Biochemist: The residue that catches my eye is a phenylalanine one place from the end of the target, an HU family DNA-binding protein from Marinobacter.

The target reads: MRKPELAASIAERTGLTREKASEVITTVTDQISAAAARGEDTTLIGFGTFNIRAREARDGRNPQTGAAIRIPASKTVGFKAGKALKDAFR

The starting minibinder, 70 residues long, reads: SEKFEEIVLLLILMTKTAKMINRLEKKKGKPDYKRIAQLQSMLEIMKNRTAELMGVDKFEFELEFDEDDQ

Computed backbone of the complex, before any changes:
């Protein structure tokens, strides 16, 4: 789906104007690309902040039985919606 | 990409949904607990879908609050 069609779909489903929806798409796209390139948390001015937490797979032991266990890798992403995005809804 | 576009849609919808929950929780009188629970369930579905699209184990979502929001 192309960006104008996505903006129209978002506007229809959320109550945002198409112009605001397009602005959010562009801002999120640019900041996700920049953060992915640097591998860091990034504060988005006005729309929100992504944070990324990653844990590597590792070996451990059950403390009660002493049995070896494999602790799998995990990755968590969070998003905190900022004031500009919150205020886009009435 | 298609995944990214859906993620953006979900972020926007989660923001709208969370804002509705906050309004219902702050409304004077008896809270509409049934409606709040429905919206919270929708929010969880959107978070789970977002985690799936991002290829991560968990996706967390919250609203940033103003200090004047009391």
């Amino acid at each position: 789906m192309r960006k104008p069609e996505l903006a129209a779909s978002i506007a229809e489903r959320t109550g945002l104007t198409r112009e605001k929806a397009s602005e959010v798409i562009t801002t999120v796209t640019d900041q996700i690309s920049a953060a992915a390139a640097r591998g860091e948390d990034t504060t988005l001015i006005g729309f929100g902040t992504f944070n990324i937490r990653a844990r590597e797979a590792r070996d451990g032991r059950n403390p009660q039985t002493g049995a070896a266990i494999r602790i799998p890798a995990s990755k968590t992403v969070g998003f905190k919606a900022g004031k500009a995005l919150k205020d886009a809804f009435r | 990409s298609e995944k990214f576009e859906e993620i953006v849609l979900l972020l926007i919808l989660m923001t709208k949904t969370a804002k509705m929950i906050n309004r219902l929780e702050k409304k004077k009188g008896k809270p509409d607990y049934k409606r709040i629970a429905q919206l919270q369930s929708m929010l969880e579905i959107m978070k789970n879908r977002t985690a799936e699209l991002m290829g991560v184990d968990k996706f967390e979502f919250e609203l940033e609050f103003d200090e004047d929001d009391q």

How does it sit on the target?

Structural biologist: The model cannot place it with confidence. Every structure and outcome we discuss is computed, with nothing measured. Each candidate mutates the best binder so far, the incumbent, and is compared with it.

Biochemist: What does L11->P do, in the binder's first helix?

Structural biologist: Predicted binding is greatly improved, making this the incumbent. The complex now has a defined pose, with P11 against the target's F47, F50 and F79. Proline often disrupts helices, but its compact, nonpolar ring may suit this aromatic cluster. With no reliable earlier pose, that remains an inference.

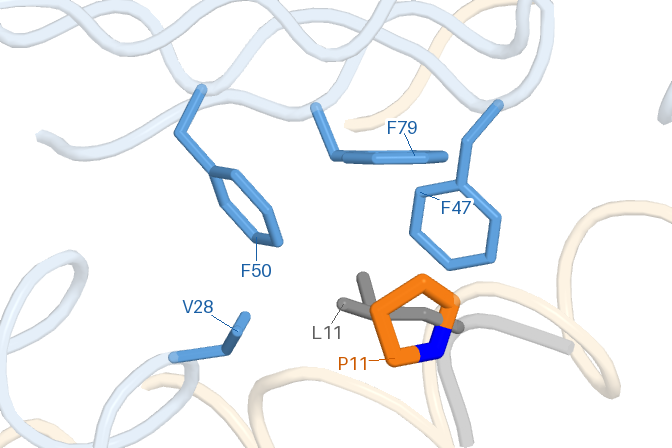
L11->P near the target's F47, F50 and F79, with the old side chain gray, the new one orange and target residues blue. Only one of the repeated predictions is pictured each time, with dashes for its possible hydrogen bonds; only those that persist from model to model count as bonds in the text.

Biochemist: And K19->F, farther along that helix?

Structural biologist: It comes out ahead in the prediction and is kept. The lysine lies against the target's K86 and F89; phenylalanine retains both and adds R90. A ring probably suits this spot better than a positive charge between basic residues. The binder's D69 also gains a salt bridge to R90.

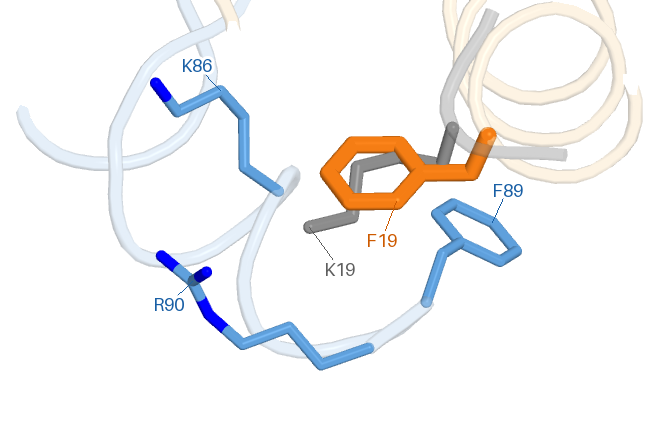
K19->F with the target's K86, F89 and R90.

Biochemist: What about K3->Y + I12->V?

Structural biologist: Predicted binding is sharply reduced, so neither stays. In the binder's opening loop, K3 rests on the target's T29 and S33, whereas tyrosine finds no stable partner. In the helix, V12 keeps the target's F47 and F89 and adds L85. The lost contacts point toward position 3, though the pair cannot establish that.

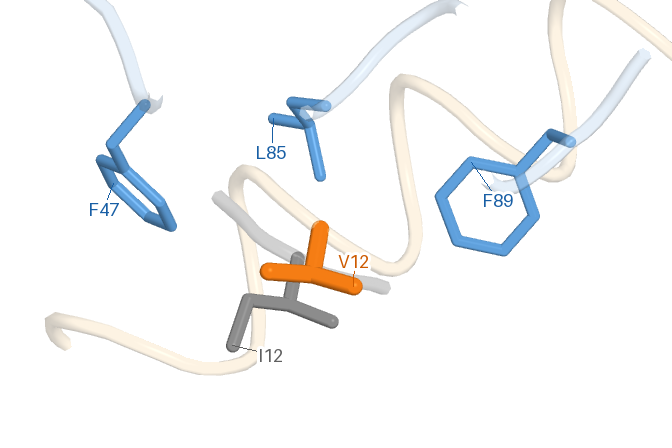
I12->V with the target's F47, L85 and F89.

Biochemist: Suppose the pair is I12->V + L63->I.

Structural biologist: That comes out ahead in the prediction and becomes the incumbent. Valine covers the target's F47 and F89 as isoleucine does. In the binder's tail, I63 keeps leucine's contact with the target's K86 and also reaches A81. The branching may fit better there, but the credit belongs to the pair.

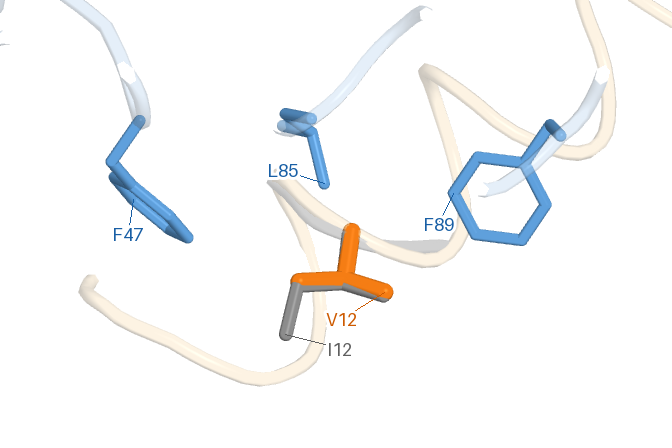
I12->V beside the target's F47, L85 and F89.

Biochemist: And going smaller, with V12->A?

Structural biologist: Predicted binding is reduced, and valine stays. Alanine loses the target's F47 and only grazes L85 and F89. A single methyl seems too little to fill this hydrophobic space.

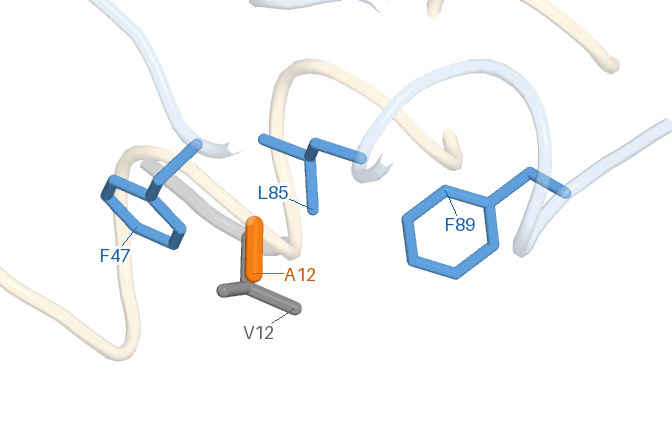
V12->A near the target's F47, L85 and F89.

Biochemist: How does I7->Y + V8->I fare, early in the first helix?

Structural biologist: Predicted binding is improved, and both carry forward. Y7 keeps the target's I32 and F50 while trading T29 for S33. I8 settles onto T29, which valine only brushes, and the binder's M54 gains the target's F50. The larger side chains plausibly cover this surface better, though their contributions cannot be separated.

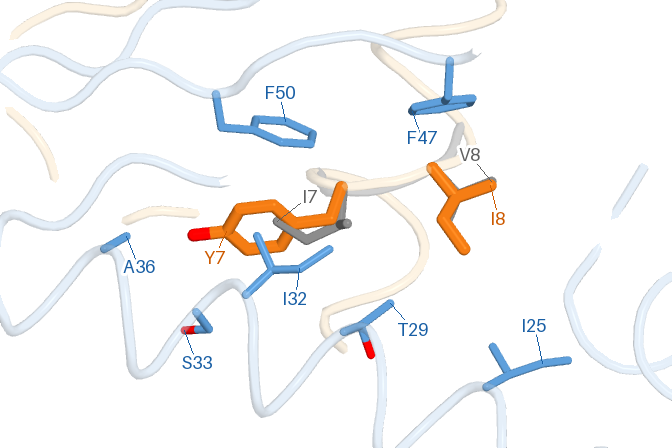
I7->Y + V8->I with target residues including T29, I32, S33 and F50.

Biochemist: What happens with T15->I + E60->Y?

Structural biologist: It falls far behind in the prediction and is dropped. In the helix, I15 touches the same target residues as threonine: A81, L85 and F89. On the binder's strand, Y60 keeps the backbone hydrogen bonds to the target's V77 and F79, but replaces glutamate's salt bridge to R53 with a hydrogen bond and packing. Losing that charge pair may be costly, although I15 could share the blame.

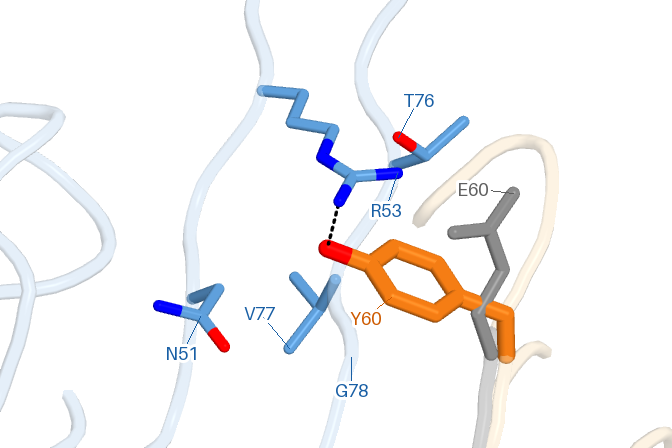
E60->Y with the target's R53, T76, V77 and G78.

Biochemist: And K3->Q + F61->L?

Structural biologist: The incumbent stands, because predicted binding is strongly reduced. Glutamine lacks lysine's hold on the target's T29 and S33, and the binder's Y7 slips off S33 and F50. On the strand, L61 still meets the target's F79, though with a smaller side chain than phenylalanine. Either mutation could matter.

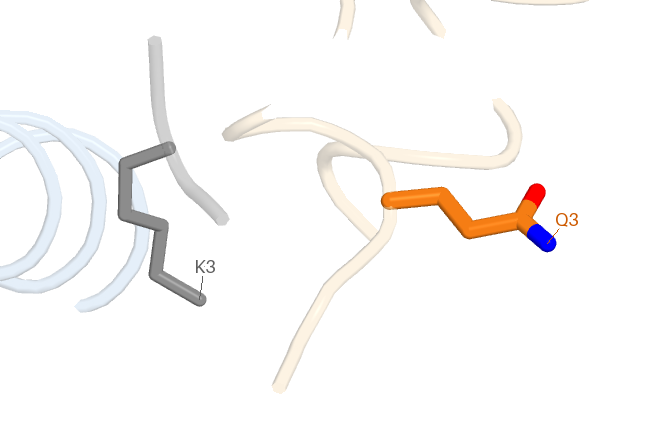
K3->Q, with the old binder laid onto the new pose and no target residue close enough to draw.

Biochemist: What of M54->W + D57->Q, in the second helix and the following loop?

Structural biologist: This pair is far behind in the prediction and is discarded. Tryptophan keeps methionine's contacts with the target's F50 and V77 and adds A36. Q57 retains the backbone pairing with the target's K75, but loses the hydrogen bond from aspartate's side chain to that backbone. Crowding or the missing bond could be responsible.

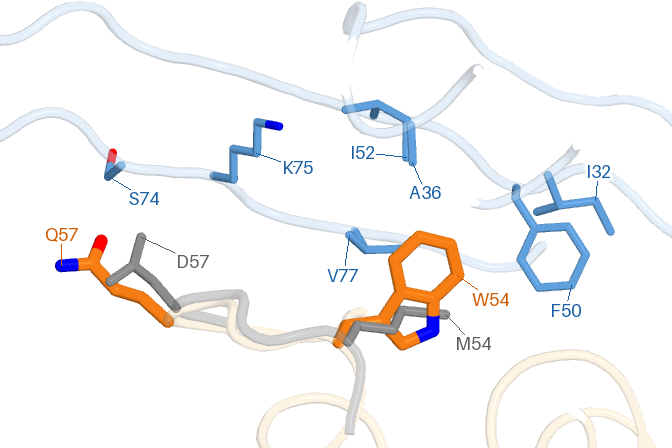
M54->W + D57->Q with target residues including A36, F50, S74, K75 and V77.

Biochemist: Back in the first helix, what does K16->N do?

Structural biologist: Predicted binding is heavily reduced, so lysine remains. Both side chains touch the target's F89, and the contacts do not explain the difference. Asparagine's shorter reach and weaker preference for helices are possibilities.

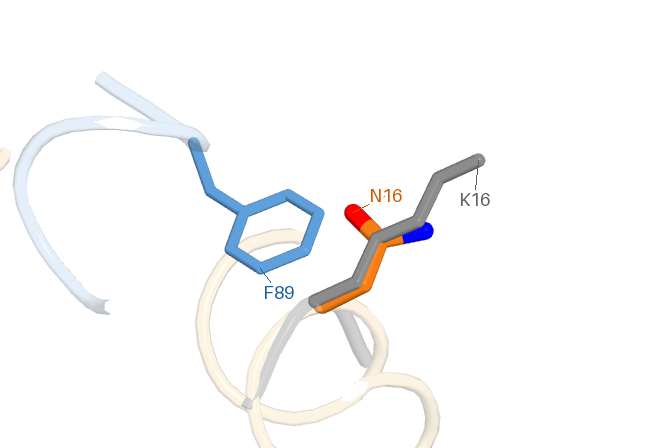
K16->N beside the target's F89.

Biochemist: And F4->E + P11->V in the same helix?

Structural biologist: They come out far behind in the prediction, and neither is kept. F4 nestles against the target's R2, K3, L6 and I25; glutamate leaves them all for T29 and a hydrogen bond to S33. V11 touches the same phenylalanines as proline. Putting a charge in place of a well-packed ring looks the likelier cause, but it is not isolated.

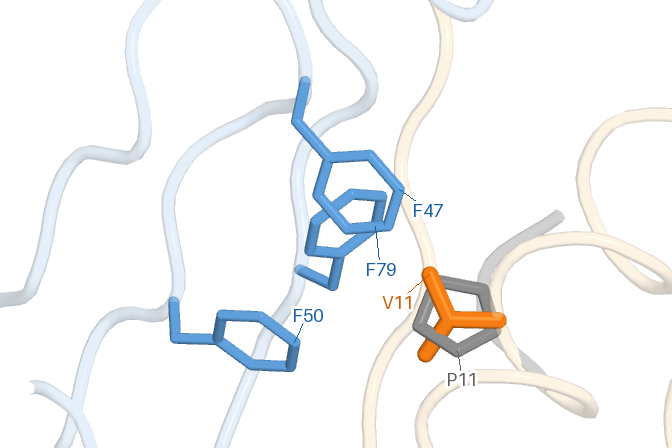
P11->V with the target's F47, F50 and F79.

Biochemist: What does the binder's K3->Y do alone?

Structural biologist: Predicted binding is severely reduced, and the incumbent holds. Tyrosine again gives up the target's T29 and S33, while the binder's Y7 leaves F50 and I8 leaves T29. This mutation is harmful by itself, perhaps because lysine helps seat the start of the helix.

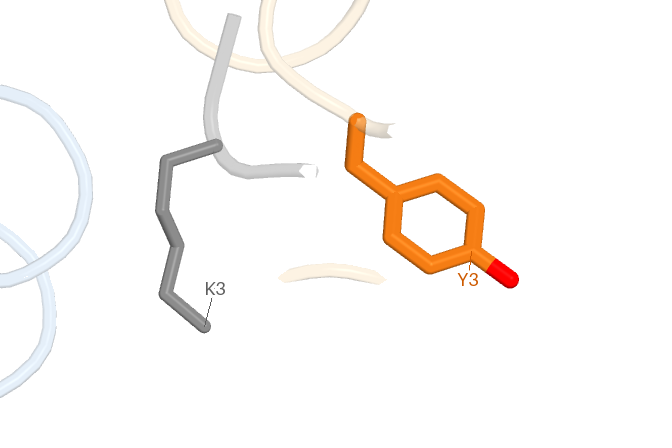
K3->Y, with the old binder superposed on the new pose and no target residue near enough to show.

Biochemist: How about E6->L in the binder's first helix?

Structural biologist: It ends up far behind in the prediction, so glutamate stays. Either residue merely skims the target's F50, so direct contacts explain little. Elsewhere, the binder's I8, M54 and D57 lose packing against the target's T29, F50 and S74, respectively, suggesting a shifted pose.

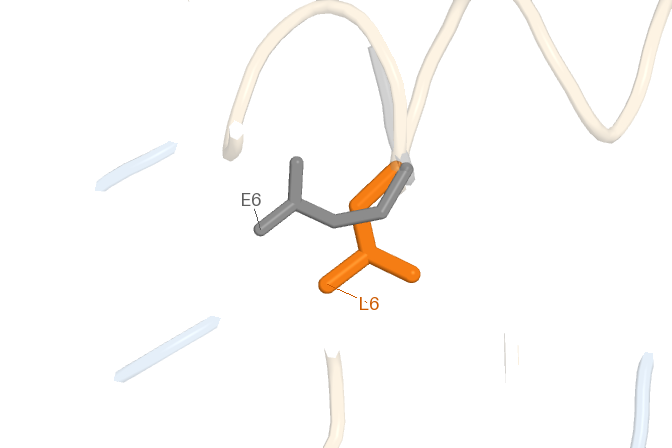
E6->L, with no target residue close enough to draw.

Biochemist: And P11->F + F61->S?

Structural biologist: Predicted binding is drastically reduced, and the pair is rejected. P11 and F61 both lean on the target's F79, and with them replaced the model cannot settle on a pose. Bulk at 11 may crowd the aromatic cluster, while serine removes a hydrophobic partner at 61.

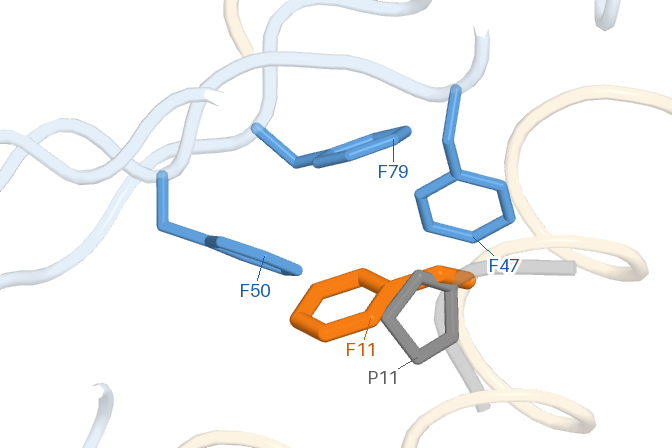
P11->F with the target's F47, F50 and F79.

Biochemist: What about E6->Q + R23->M, both in the first helix?

Structural biologist: Predicted binding is essentially unchanged, so the incumbent stays. Like glutamate, Q6 hardly meets the target's F50. R23 hydrogen-bonds to the backbone of the target's F89 and R90, whereas methionine only brushes F89. A new salt bridge from the binder's D69 to the target's K86 may compensate. Neither original residue appears essential.

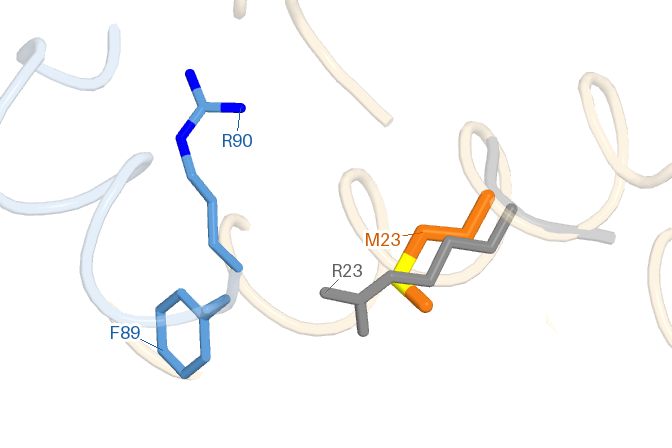
R23->M beside the target's F89 and R90.

Biochemist: And the binder's K3->T?

Structural biologist: Predicted binding is greatly reduced, and lysine is retained. Threonine has no lasting contact in place of the target's T29 and S33, and the binder's Y7 again loses F50. Like tyrosine and glutamine, it lacks lysine's positive charge, which may matter beside the target's acidic D30.

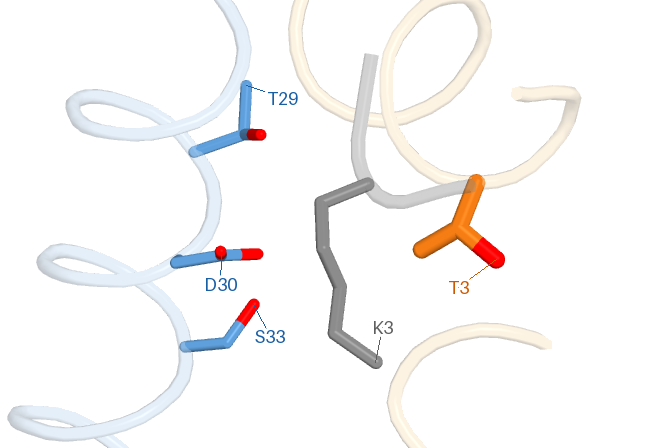
K3->T with the target's T29, D30 and S33.

Biochemist: What follows from V12->D + D68->E?

Structural biologist: The candidate lands far behind in the prediction and is set aside. In the incumbent, V12 sits against the target's F47, L85 and F89, and the tail's D68 makes a backbone hydrogen bond to R90. Now no reliable pose emerges. I suspect the charge in that hydrophobic patch more than the conservative tail mutation.

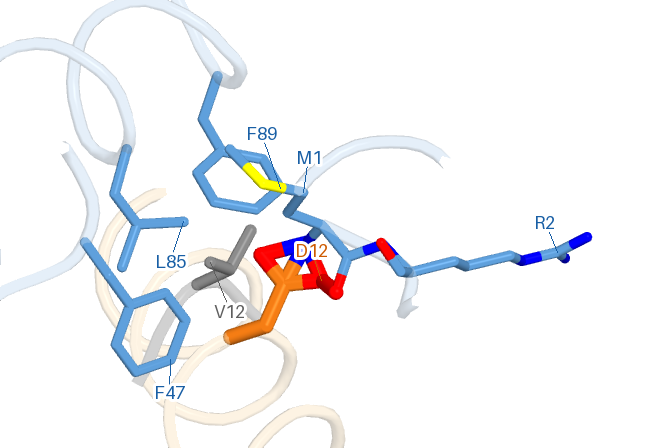
V12->D with target residues including F47, L85 and F89.

Biochemist: How does L9->Y fare in the first helix?

Structural biologist: Predicted binding is much reduced, so leucine stays. It only grazes the target's M1 and R2, whereas tyrosine packs against M1 and hydrogen-bonds to its backbone. Meanwhile, the binder's K3, F4 and M54 lose the target's S33, I25 and F50, respectively. The new contact may come at the expense of the helix's seating.

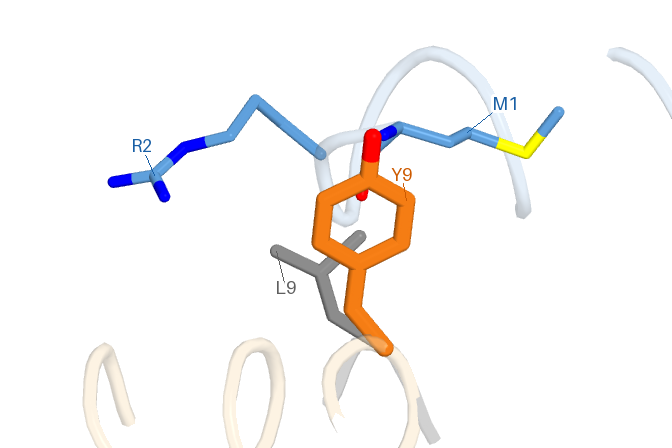
L9->Y beside the target's M1 and R2.

Biochemist: And L9->K + E64->D?

Structural biologist: This comes out ahead in the prediction and takes over as incumbent. K9 scarcely touches the target's M1, and lysine may suit so peripheral a position. In the tail, D64 keeps the backbone hydrogen bond to the target's K86 but loses glutamate's salt bridge to K80, while the binder's D69 gains one to K86. The contacts do not clearly explain the gain or assign it to either mutation.

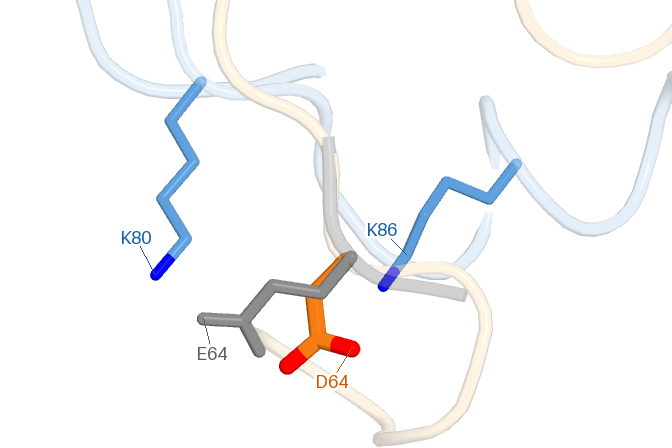
E64->D with the target's K80 and K86.

Biochemist: Which design is best overall?

Structural biologist: That last one, which has a confidently modelled interface and is far ahead of the start in predicted binding. It carries I7->Y + V8->I + L9->K + L11->P + I12->V + K19->F + L63->I + E64->D.

Its sequence is: SEKFEEYIKLPVLMTKTAFMINRLEKKKGKPDYKRIAQLQSMLEIMKNRTAELMGVDKFEFEIDFDEDDQ

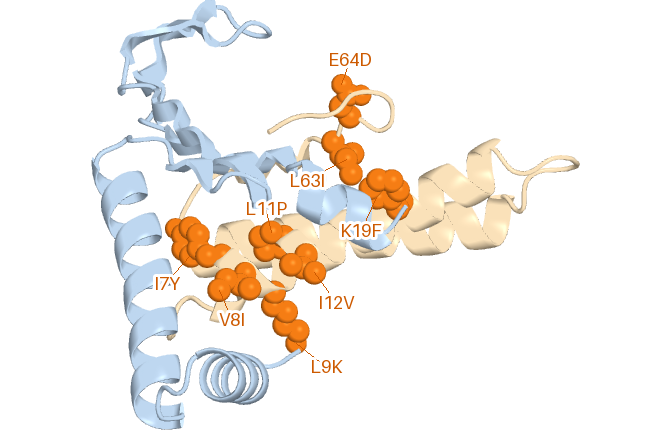
The final complex, with the target pale blue, the binder pale orange and side chains that differ from the start as orange spheres.

Biochemist: So what does this target want from a binder?

Structural biologist: The predictions favor a helix laid across the target's phenylalanines, with side chains of the appropriate size. That means compact proline at binder position 11 against F50 and F79, a branched hydrophobic residue at 12 against F47, L85 and F89, and lysine at 16 and an aromatic ring at 19 against F89. Near the binder's start, they favor lysine at 3, which forms a salt bridge to the target's D30 in the final model, with F4, Y7 and I8 providing nonpolar packing.

The binder's residues 57 to 62 pair with the backbone of the target's K75 to A81. There, the favored design keeps D57's hydrogen bond, E60's salt bridge to R53 and F61's ring against F79, although the evidence for each comes from paired mutations. An acidic tail then meets the target's basic K80, K83 and K86.

The predictions argue against replacing the binder's K3, putting asparagine at 16, shrinking position 12 to alanine, or placing leucine at 6 or tyrosine at 9 on the interface's edge. Less directly, they also warn against acidic side chains at the hydrophobic positions 4 and 12.